Fitting a minibinder to the antitoxin HipB

A protein surface that mixes hydrocarbon side chains, exposed backbone and charged groups poses a demanding chemical problem. A binder must cover the greasy parts closely while offering a partner to each polar group that it cuts off from water. The site considered here, on the bacterial antitoxin HipB, spreads this mixture across helices, loops and a beta strand.

Target sequence: MLITSPKQLGIYLRDVRRNQRRNQTKVGDIVGLKQTTVSKLERDPTSSSIESLMRLLSSLDLELHIQDKAVSREQAKLRDPDDW

The starting design is a 67-residue minibinder with three helices and a strand: PPDYHLYDLLENGDEDVLESFIEQSRDYPAAHRSGRRLLERYRAGEIDDLDPENVEYRIEPAPPPPQ

A model of the two together, with the target as the first chain:
């Protein structure tokens, strides 16, 4: 999933958590985040620290990757050649 | 280096922000490796700018643990 804005990221994280049927307190407790920190990340992570974001991603079984856009296009072709 | 926030990564990315991201992601191998790779490409001249129009962030499911 490509991240294009902080708000899109927050909405996505909330959807993943809800699809896992877990509440914000439970998810945060696994990685040492307060419920209020998880809530802020889901509503608007713009001012959230990188570490808090990484902890939440880890709790949701997600990984973050950063890359230039040309490399991202090539990797998408390799991962899913039938779709291109 | 100063602690940066998500806003700095997505809106104001530069070499200093990327270096801080790499340091803060030490315990998260996917983010750490991809950040280091991006910095290496930038320093090699393969990427002109680290601004948001040239850089993207992807979220992938973590691979399941072995059996």
């Amino acid at each position: 999933m490509l991240i294009t804005s902080p708000k899109q990221l927050g909405i996505y994280l909330r959807d993943v958590r809800r699809n896992q049927r877990r509440n914000q307190t439970k998810v945060g407790d696994i990685v040492g985040l307060k419920q209020t920190t998880v809530s802020k990340l889901e509503r608007d992570p713009t001012s959230s620290s990188i570490e808090s974001l990484m902890r939440l991603l880890s709790s949701l079984d997600l990984e973050l990757h950063i890359q230039d856009k040309a490399v991202s296009r090539e990797q998408a072709k390799l991962r899913d050649p039938d779709d291109w | 280096p100063p602690d940066y926030h998500l806003y700095d990564l997505l809106e104001n990315g530069d070499e200093d922000v990327l270096e801080s991201f790499i340091e803060q992601s030490r315990d998260y191998p996917a983010a750490h490796r991809s950040g280091r790779r991006l910095l290496e490409r930038y320093r090699a001249g393969e990427i002109d700018d680290l601004d948001p129009e040239n850089v993207e962030y992807r979220i992938e499911p973590a691979p399941p643990p072995p059996q």

Nothing here is measured at the bench, and every structure and outcome comes from a computer prediction. Each step edits the template, meaning the best design so far, and a variant replaces it only if predicted to bind better.

Step 1 combines L38I and Y57W. Leu38, in the binder's third helix, touches target Ile66, Gln67 and Asp68. Tyr57, on the binder's strand, lies against target Ile3, Leu64 and Ile66 and shares a backbone hydrogen bond with Ile3. Our calculations indicate that the pair favors complex formation, and both edits enter the template. The new residues keep the same partners, while binder Ile59 now reaches target Leu64. The larger indole ring and differently branched isoleucine may fit the surface around Ile66 more closely, but their contributions cannot be separated.

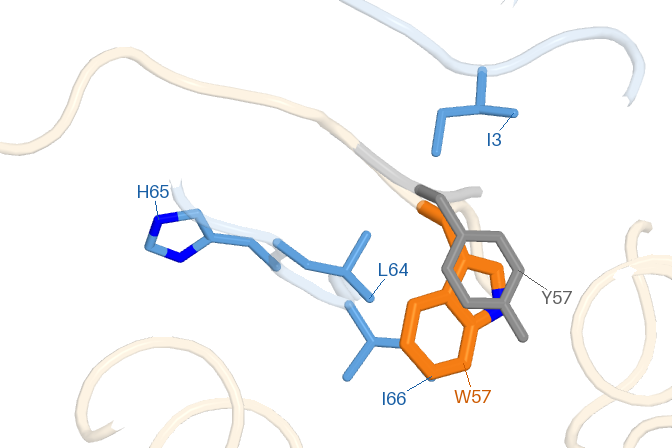
Y57W, with the old side chain in gray, the new one in orange, and target Ile3, Leu64, His65 and Ile66 in blue. Each close-up shows one of several predicted models, with close polar atoms joined by dashes; the text follows the consensus of the predictions, so the two can differ.

Step 2 makes R58L on the binder's strand, where Arg58 rests against target Leu2 and pairs its backbone with target His65. The variant is expected to lose a great deal of affinity and is set aside. It has no reliable bound arrangement, so its contacts cannot explain the loss.

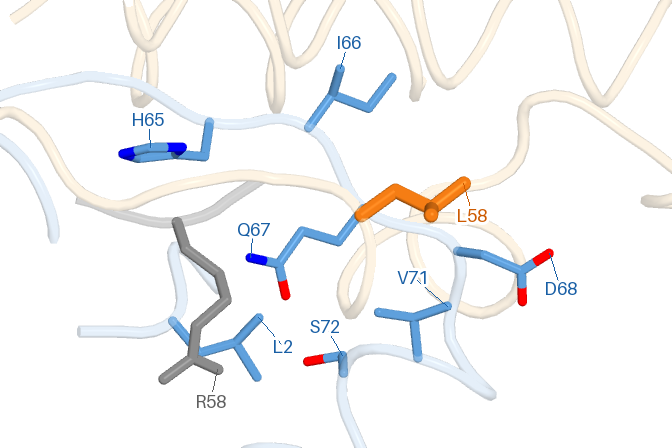
R58L laid onto the template's pose, near target Leu2, His65 and Gln67.

Step 3 pairs A30K with P61M. Ala30, in the third helix, touches target Glu63, while Pro61 on the binder's strand only grazes target Asp61, Leu62 and Glu63. Against the template, these edits are predicted to leave binding about unchanged, and neither is kept. Lys30 meets target His65 and forms no salt bridge with Glu63, Met61 stays peripheral, and binder Ala31 loses its backbone bond to target Leu64. Placing opposite charges near each other does not ensure that they pair.

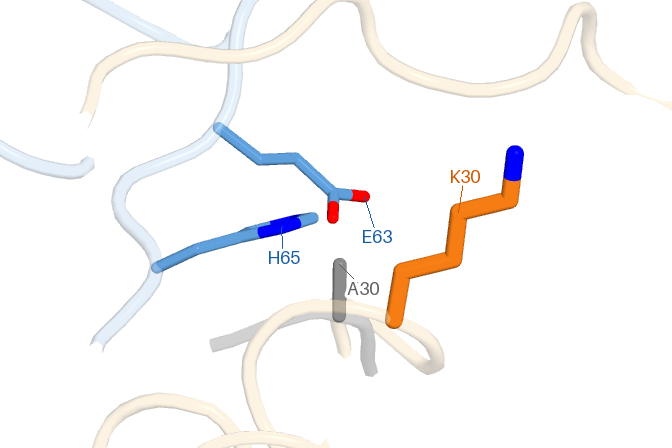
A30K beside target Glu63 and His65.

Step 4 introduces Q24M and V55N. Gln24, in the second helix, brushes target Ile50 and Glu51, and Val55 on the binder's strand sits against target Ile66. With the template as the baseline, the pair sharply lowers predicted affinity and is dropped. The binder cannot be placed with confidence. A polar amide may be a poor neighbor for Ile66, although the methionine could also contribute.

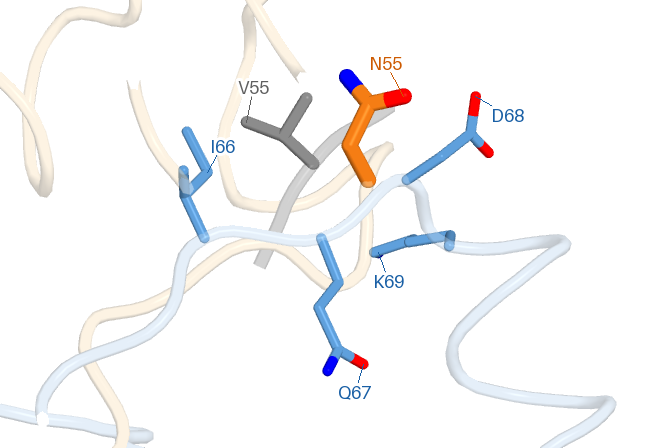
V55N laid onto the template's pose, with target Ile66, Gln67, Asp68 and Lys69.

Step 5, R58F, returns to the binder arginine that lies against target Leu2. For this edit, computed binding is steady, so Arg58 stays. Phe58 keeps the backbone bond and touches target Leu2, His65 and Gln67, while binder Ile59 loses contact with target Leu64. A positive charge appears unnecessary here. Arginine and phenylalanine both offer reach and a flat group, which may be what leucine lacks.

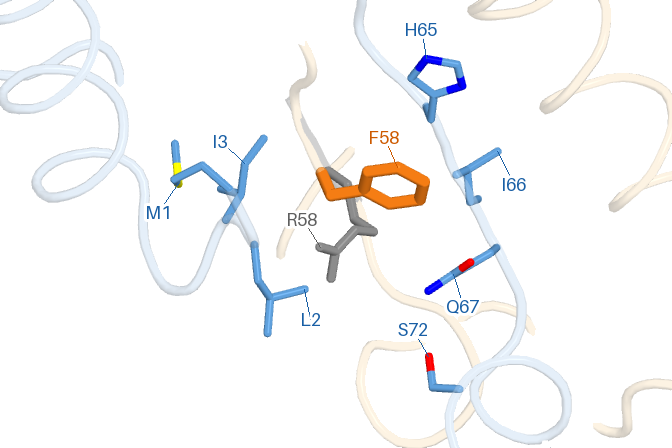
R58F among target residues including Leu2, His65 and Gln67.

Step 6 combines Y28V with R58L. Tyr28, in a binder loop, covers target Met54 and Ser58, and Arg58 still adjoins target Leu2 and His65. Our calculations indicate that the pair strongly disfavors complex formation, and it is discarded. No dependable complex emerges. Because R58L does this alone, the step says little about position 28.

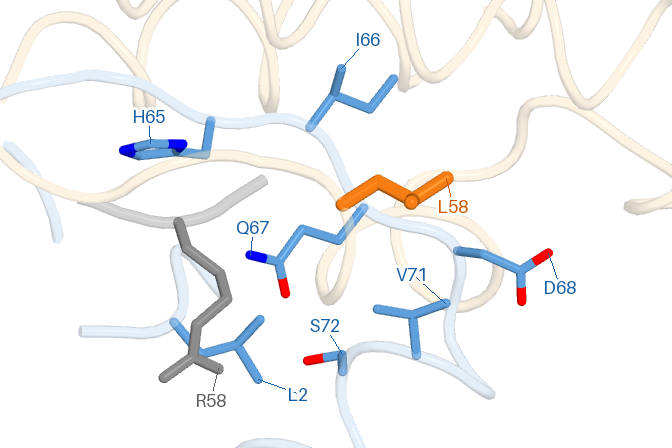
R58L from the double variant, overlaid on the template's pose near target Leu2, His65 and Gln67.

Step 7 makes R41K in the third helix, where Arg41 leans against target Asp68 and forms a salt bridge with it. The variant is expected to keep the template's affinity and is not adopted. Lys41 preserves the bridge, suggesting that either positive group can serve this carboxylate.

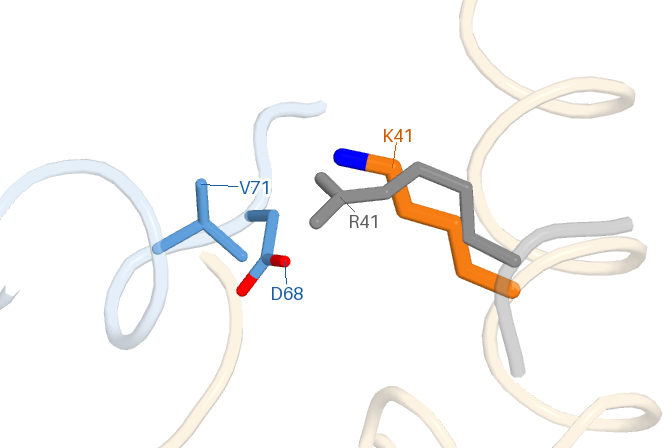
R41K with target Asp68 and Val71.

Step 8, V55Y, replaces the binder valine that contacts target Ile66. Against the template, it is predicted to give a poorer binder, and valine remains. Tyr55 leaves Ile66 and merely skims target Gln67, Asp68 and Lys69. Farther away, binder Leu6 and Leu10 lose contacts near the target's amino terminus. The ring probably cannot occupy the space that suits a compact, strand-favoring valine.

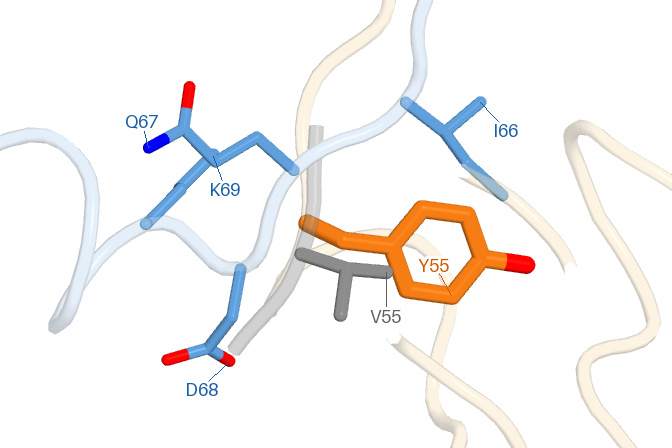
V55Y beside target Ile66, Gln67, Asp68 and Lys69.

Step 9 joins R41Y to V55Y, changing the binder's partners for target Asp68 and Ile66, respectively. With the template as the baseline, the pair lowers modelled affinity and is not kept. Tyr41 trades the salt bridge for contact with target Val71, and Tyr55 again misses Ile66. The new contact does not rescue V55Y, though the separate cost of R41Y is unclear.

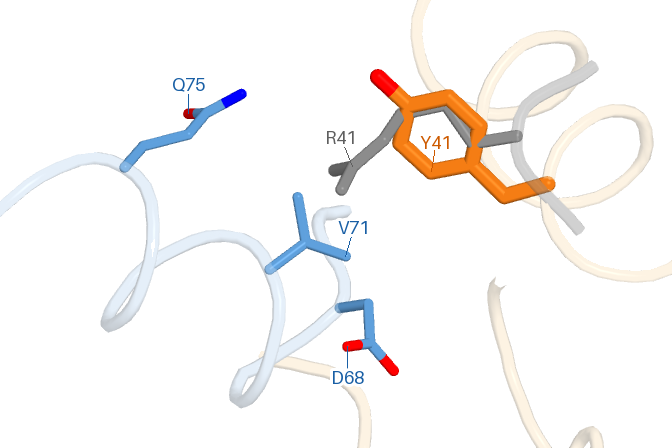
R41Y with target Asp68, Val71 and Gln75.

Step 10 makes I47E in a binder loop, where Ile47 rests against target Asp68. For I47E, predicted binding is far lower, so isoleucine stays. Glu47 brings its negative charge close to that of Asp68, and binder Ile38 also loses contact with the aspartate. Repulsion between the carboxylates is the likely cause, perhaps compounded by the loss of isoleucine's fit.

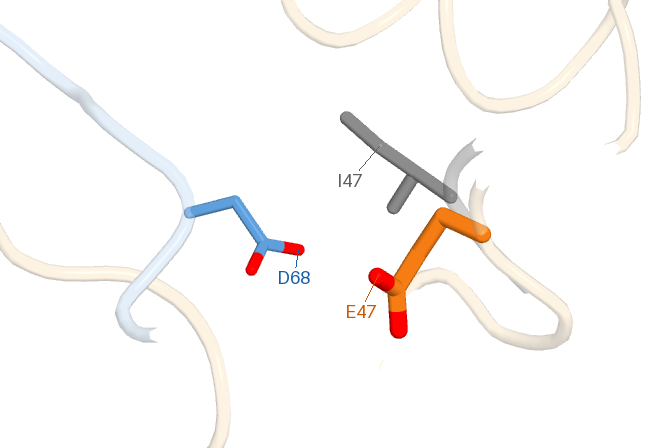
I47E next to target Asp68.

Step 11 combines P2N and V55H. Pro2, in the binder's opening loop, has no lasting target contact, whereas Val55 touches target Ile66. Our calculations indicate that these edits disfavor complex formation, and both are dropped. Asn2 remains unengaged, and His55 contacts target Asp68 instead of Ile66. The resemblance to V55Y points toward position 55, without excluding an effect of P2N.

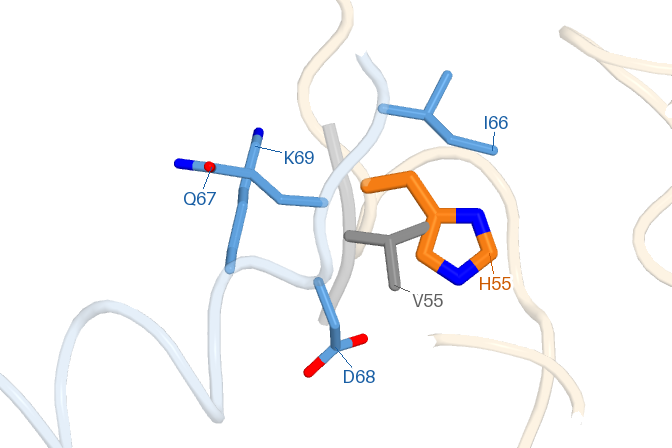
V55H with target Ile66, Gln67, Asp68 and Lys69.

Step 12 makes H5T just before the binder's first helix, where His5 touches target Ser47. The variant is expected to gain affinity and becomes the template. Thr5 still touches Ser47, but its neighbors shift. Binder Leu6 exchanges target Pro6 and Leu9 for Ser48 and Ile50, and binder Glu11 picks up target Pro6. The smaller residue may let the start of the helix settle more comfortably against the target's loop.

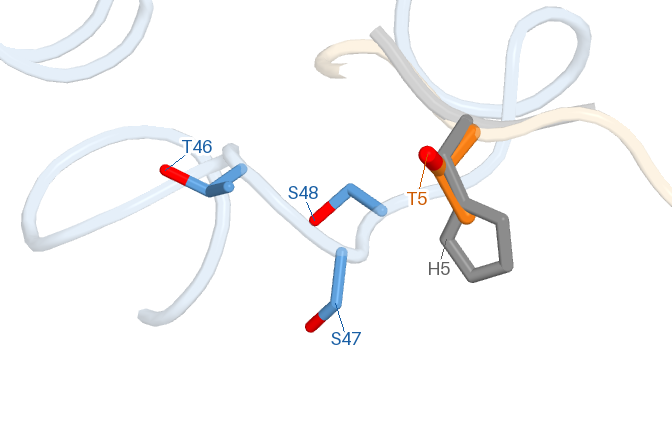
H5T beside target Thr46, Ser47 and Ser48.

Step 13 introduces E40R in the third helix and E46R in the following loop. Neither glutamate contacts the target consistently. Against the template, the pair is predicted to give a better binder, and both edits are carried forward. The arginines find no steady partners either, and the only added contact joins binder Leu6 to target Ser49. The contacts do not readily explain the gain. Reversing these charges might alter longer-range electrostatics or the binder's own fold.

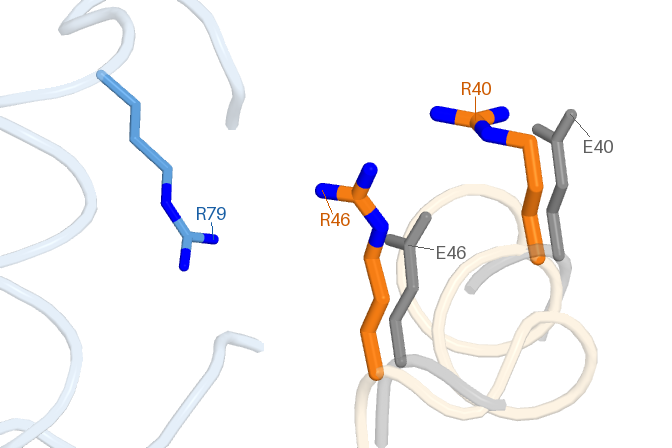
E40R and E46R, shown with target Arg79.

Step 14 pairs Y4S with R41Q. Tyr4, in the opening loop, lightly brushes target Ser49 and Ile50, while Arg41 bridges to target Asp68. With the template as the baseline, the pair lowers predicted affinity and is set aside. Ser4 gains a backbone hydrogen bond with Ile50, but Gln41 scarcely reaches Asp68, and binder Leu6 slips back toward target Pro6 and Leu9. Either the missing salt bridge or that shift could outweigh the new bond.

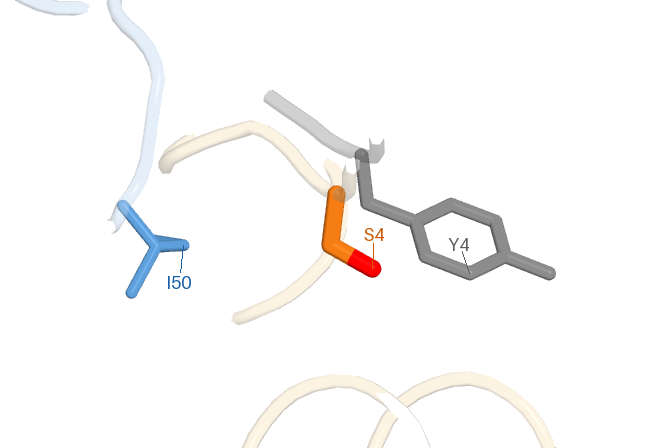
Y4S next to target Ile50.

Step 15 makes L6Y and E11R in the first helix. Leu6 nestles among target Pro45, Ser48, Ser49, Ile50 and Leu53, with a backbone bond to Ser48, and Glu11 touches target Pro6. For this pair, computed binding is much lower, and the template stands. The prediction yields no trustworthy placement of the binder. Tyrosine may be too bulky for leucine's enclosed position, although the charge reversal is not tested separately.

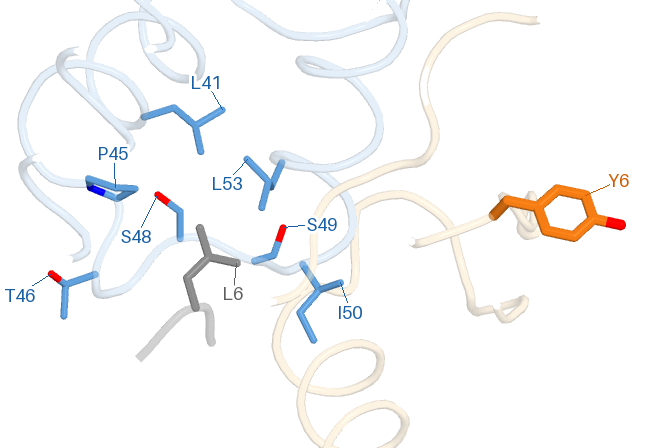
L6Y laid onto the template's pose, among target residues including Pro45, Ser48, Ile50 and Leu53.

Step 16, I47V, shortens the binder's loop isoleucine beside target Asp68 by one carbon. Our calculations indicate that this disfavors complex formation, so it is not kept. Val47 still touches Asp68, but binder Leu6 loses target Ser49 and binder Ser34 loses target His65. Since valine adds no charge, isoleucine's full size appears to matter too, perhaps by bracing the loop.

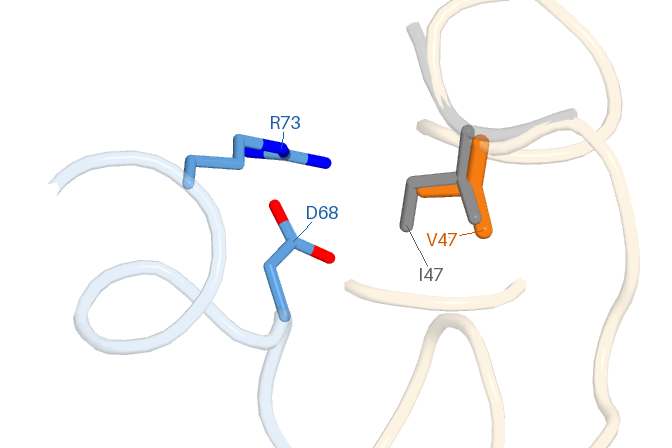
I47V with target Asp68 and Arg73.

Step 17 combines S34A and R41M in the third helix. Ser34 touches target His65 and Ile66 and hydrogen-bonds to the Ile66 backbone, while Arg41 pairs with target Asp68. The variant is expected to lose much affinity and is discarded. Ala34 hardly meets the target, and Met41 lies against target Asp68 and Val71 without a complementary charge. Removing both the hydrogen bond and the salt bridge probably accounts for the drop, in unknown shares.

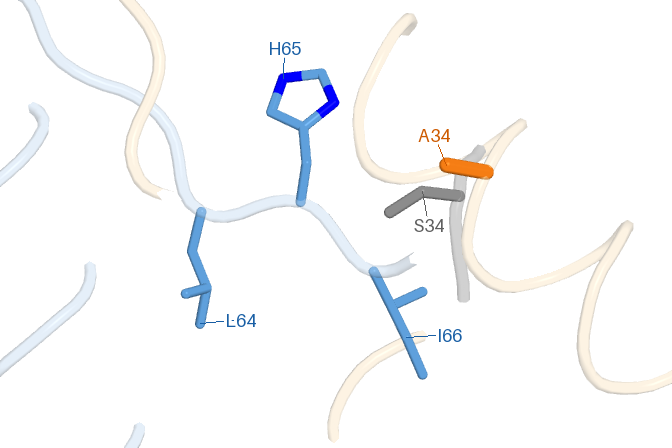
S34A beside target Leu64, His65 and Ile66.

Step 18 makes I38L and W57Y, restoring the starting residues at these positions. Binder Ile38 touches target Ile66, Gln67 and Asp68, and Trp57 covers target Ile3, Leu64 and Ile66. Against the template, the reversal is predicted to give a far poorer binder and is not adopted. Leu38 keeps the same partners, but Tyr57 lacks the contact with Leu64. Tyrosine does make that contact in the starting design, so this is at most a partial explanation. The result agrees with step 1, again without separating the edits.

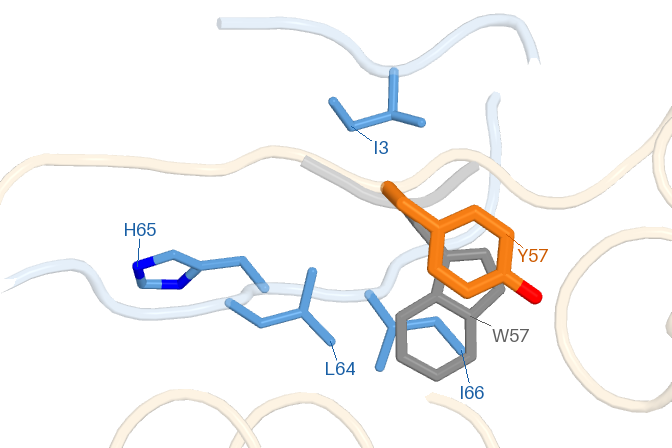
W57Y with target Ile3, Leu64, His65 and Ile66.

The best design is the template from step 13, which carries H5T, L38I, E40R, E46R and Y57W. It is predicted to bind far better than the starting design, and its interface is modelled with confidence.

Final sequence: PPDYTLYDLLENGDEDVLESFIEQSRDYPAAHRSGRRILRRYRAGRIDDLDPENVEWRIEPAPPPPQ

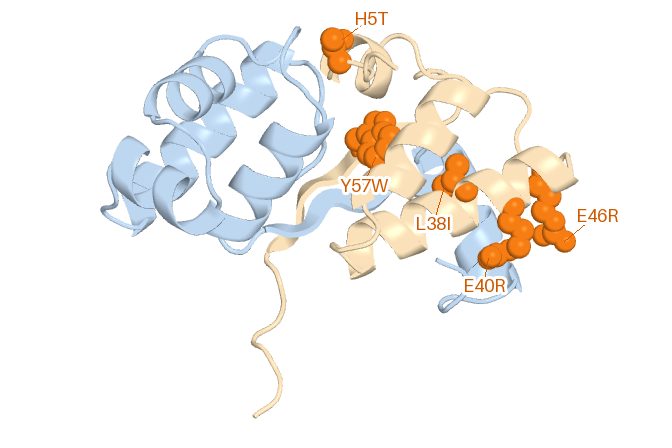
The whole final complex, with the target in pale blue, the binder in pale orange and the side chains that differ from the start as orange spheres.

For HipB, the predictions favor a binder strand that pairs its backbone with target Met1 and Ile3 on one side and Glu63, His65 and Gln67 on the other. Its hydrophobic side chains cover the adjoining surface. Compact Val55 meets target Ile66, broad Trp57 spans target Ile3, Leu64 and Ile66, and the unedited Ile59 sits among target Ile3, Leu9, Tyr12, Leu57 and Leu62. Trp57 is favored together with Ile38 in the third helix. Binder position 58 accepts arginine or phenylalanine.

Around target Asp68, the predictions favor arginine or lysine at binder position 41 and a full-sized isoleucine at 47. Edits made in pairs also suggest keeping the hydroxyl of binder Ser34 for the target's backbone, and binder Leu6 against the target's loop. Threonine is preferred to histidine at binder position 5, and arginines at 40 and 46 are jointly favored despite having no steady contacts.

The clearest things to avoid in the binder, according to the predictions, are leucine at 58, an acidic or shortened side chain at 47, and tyrosine at 55. With less certainty, because other edits accompany them, the same applies to asparagine or histidine at 55, a bulky ring at 6 and an uncharged residue at 41.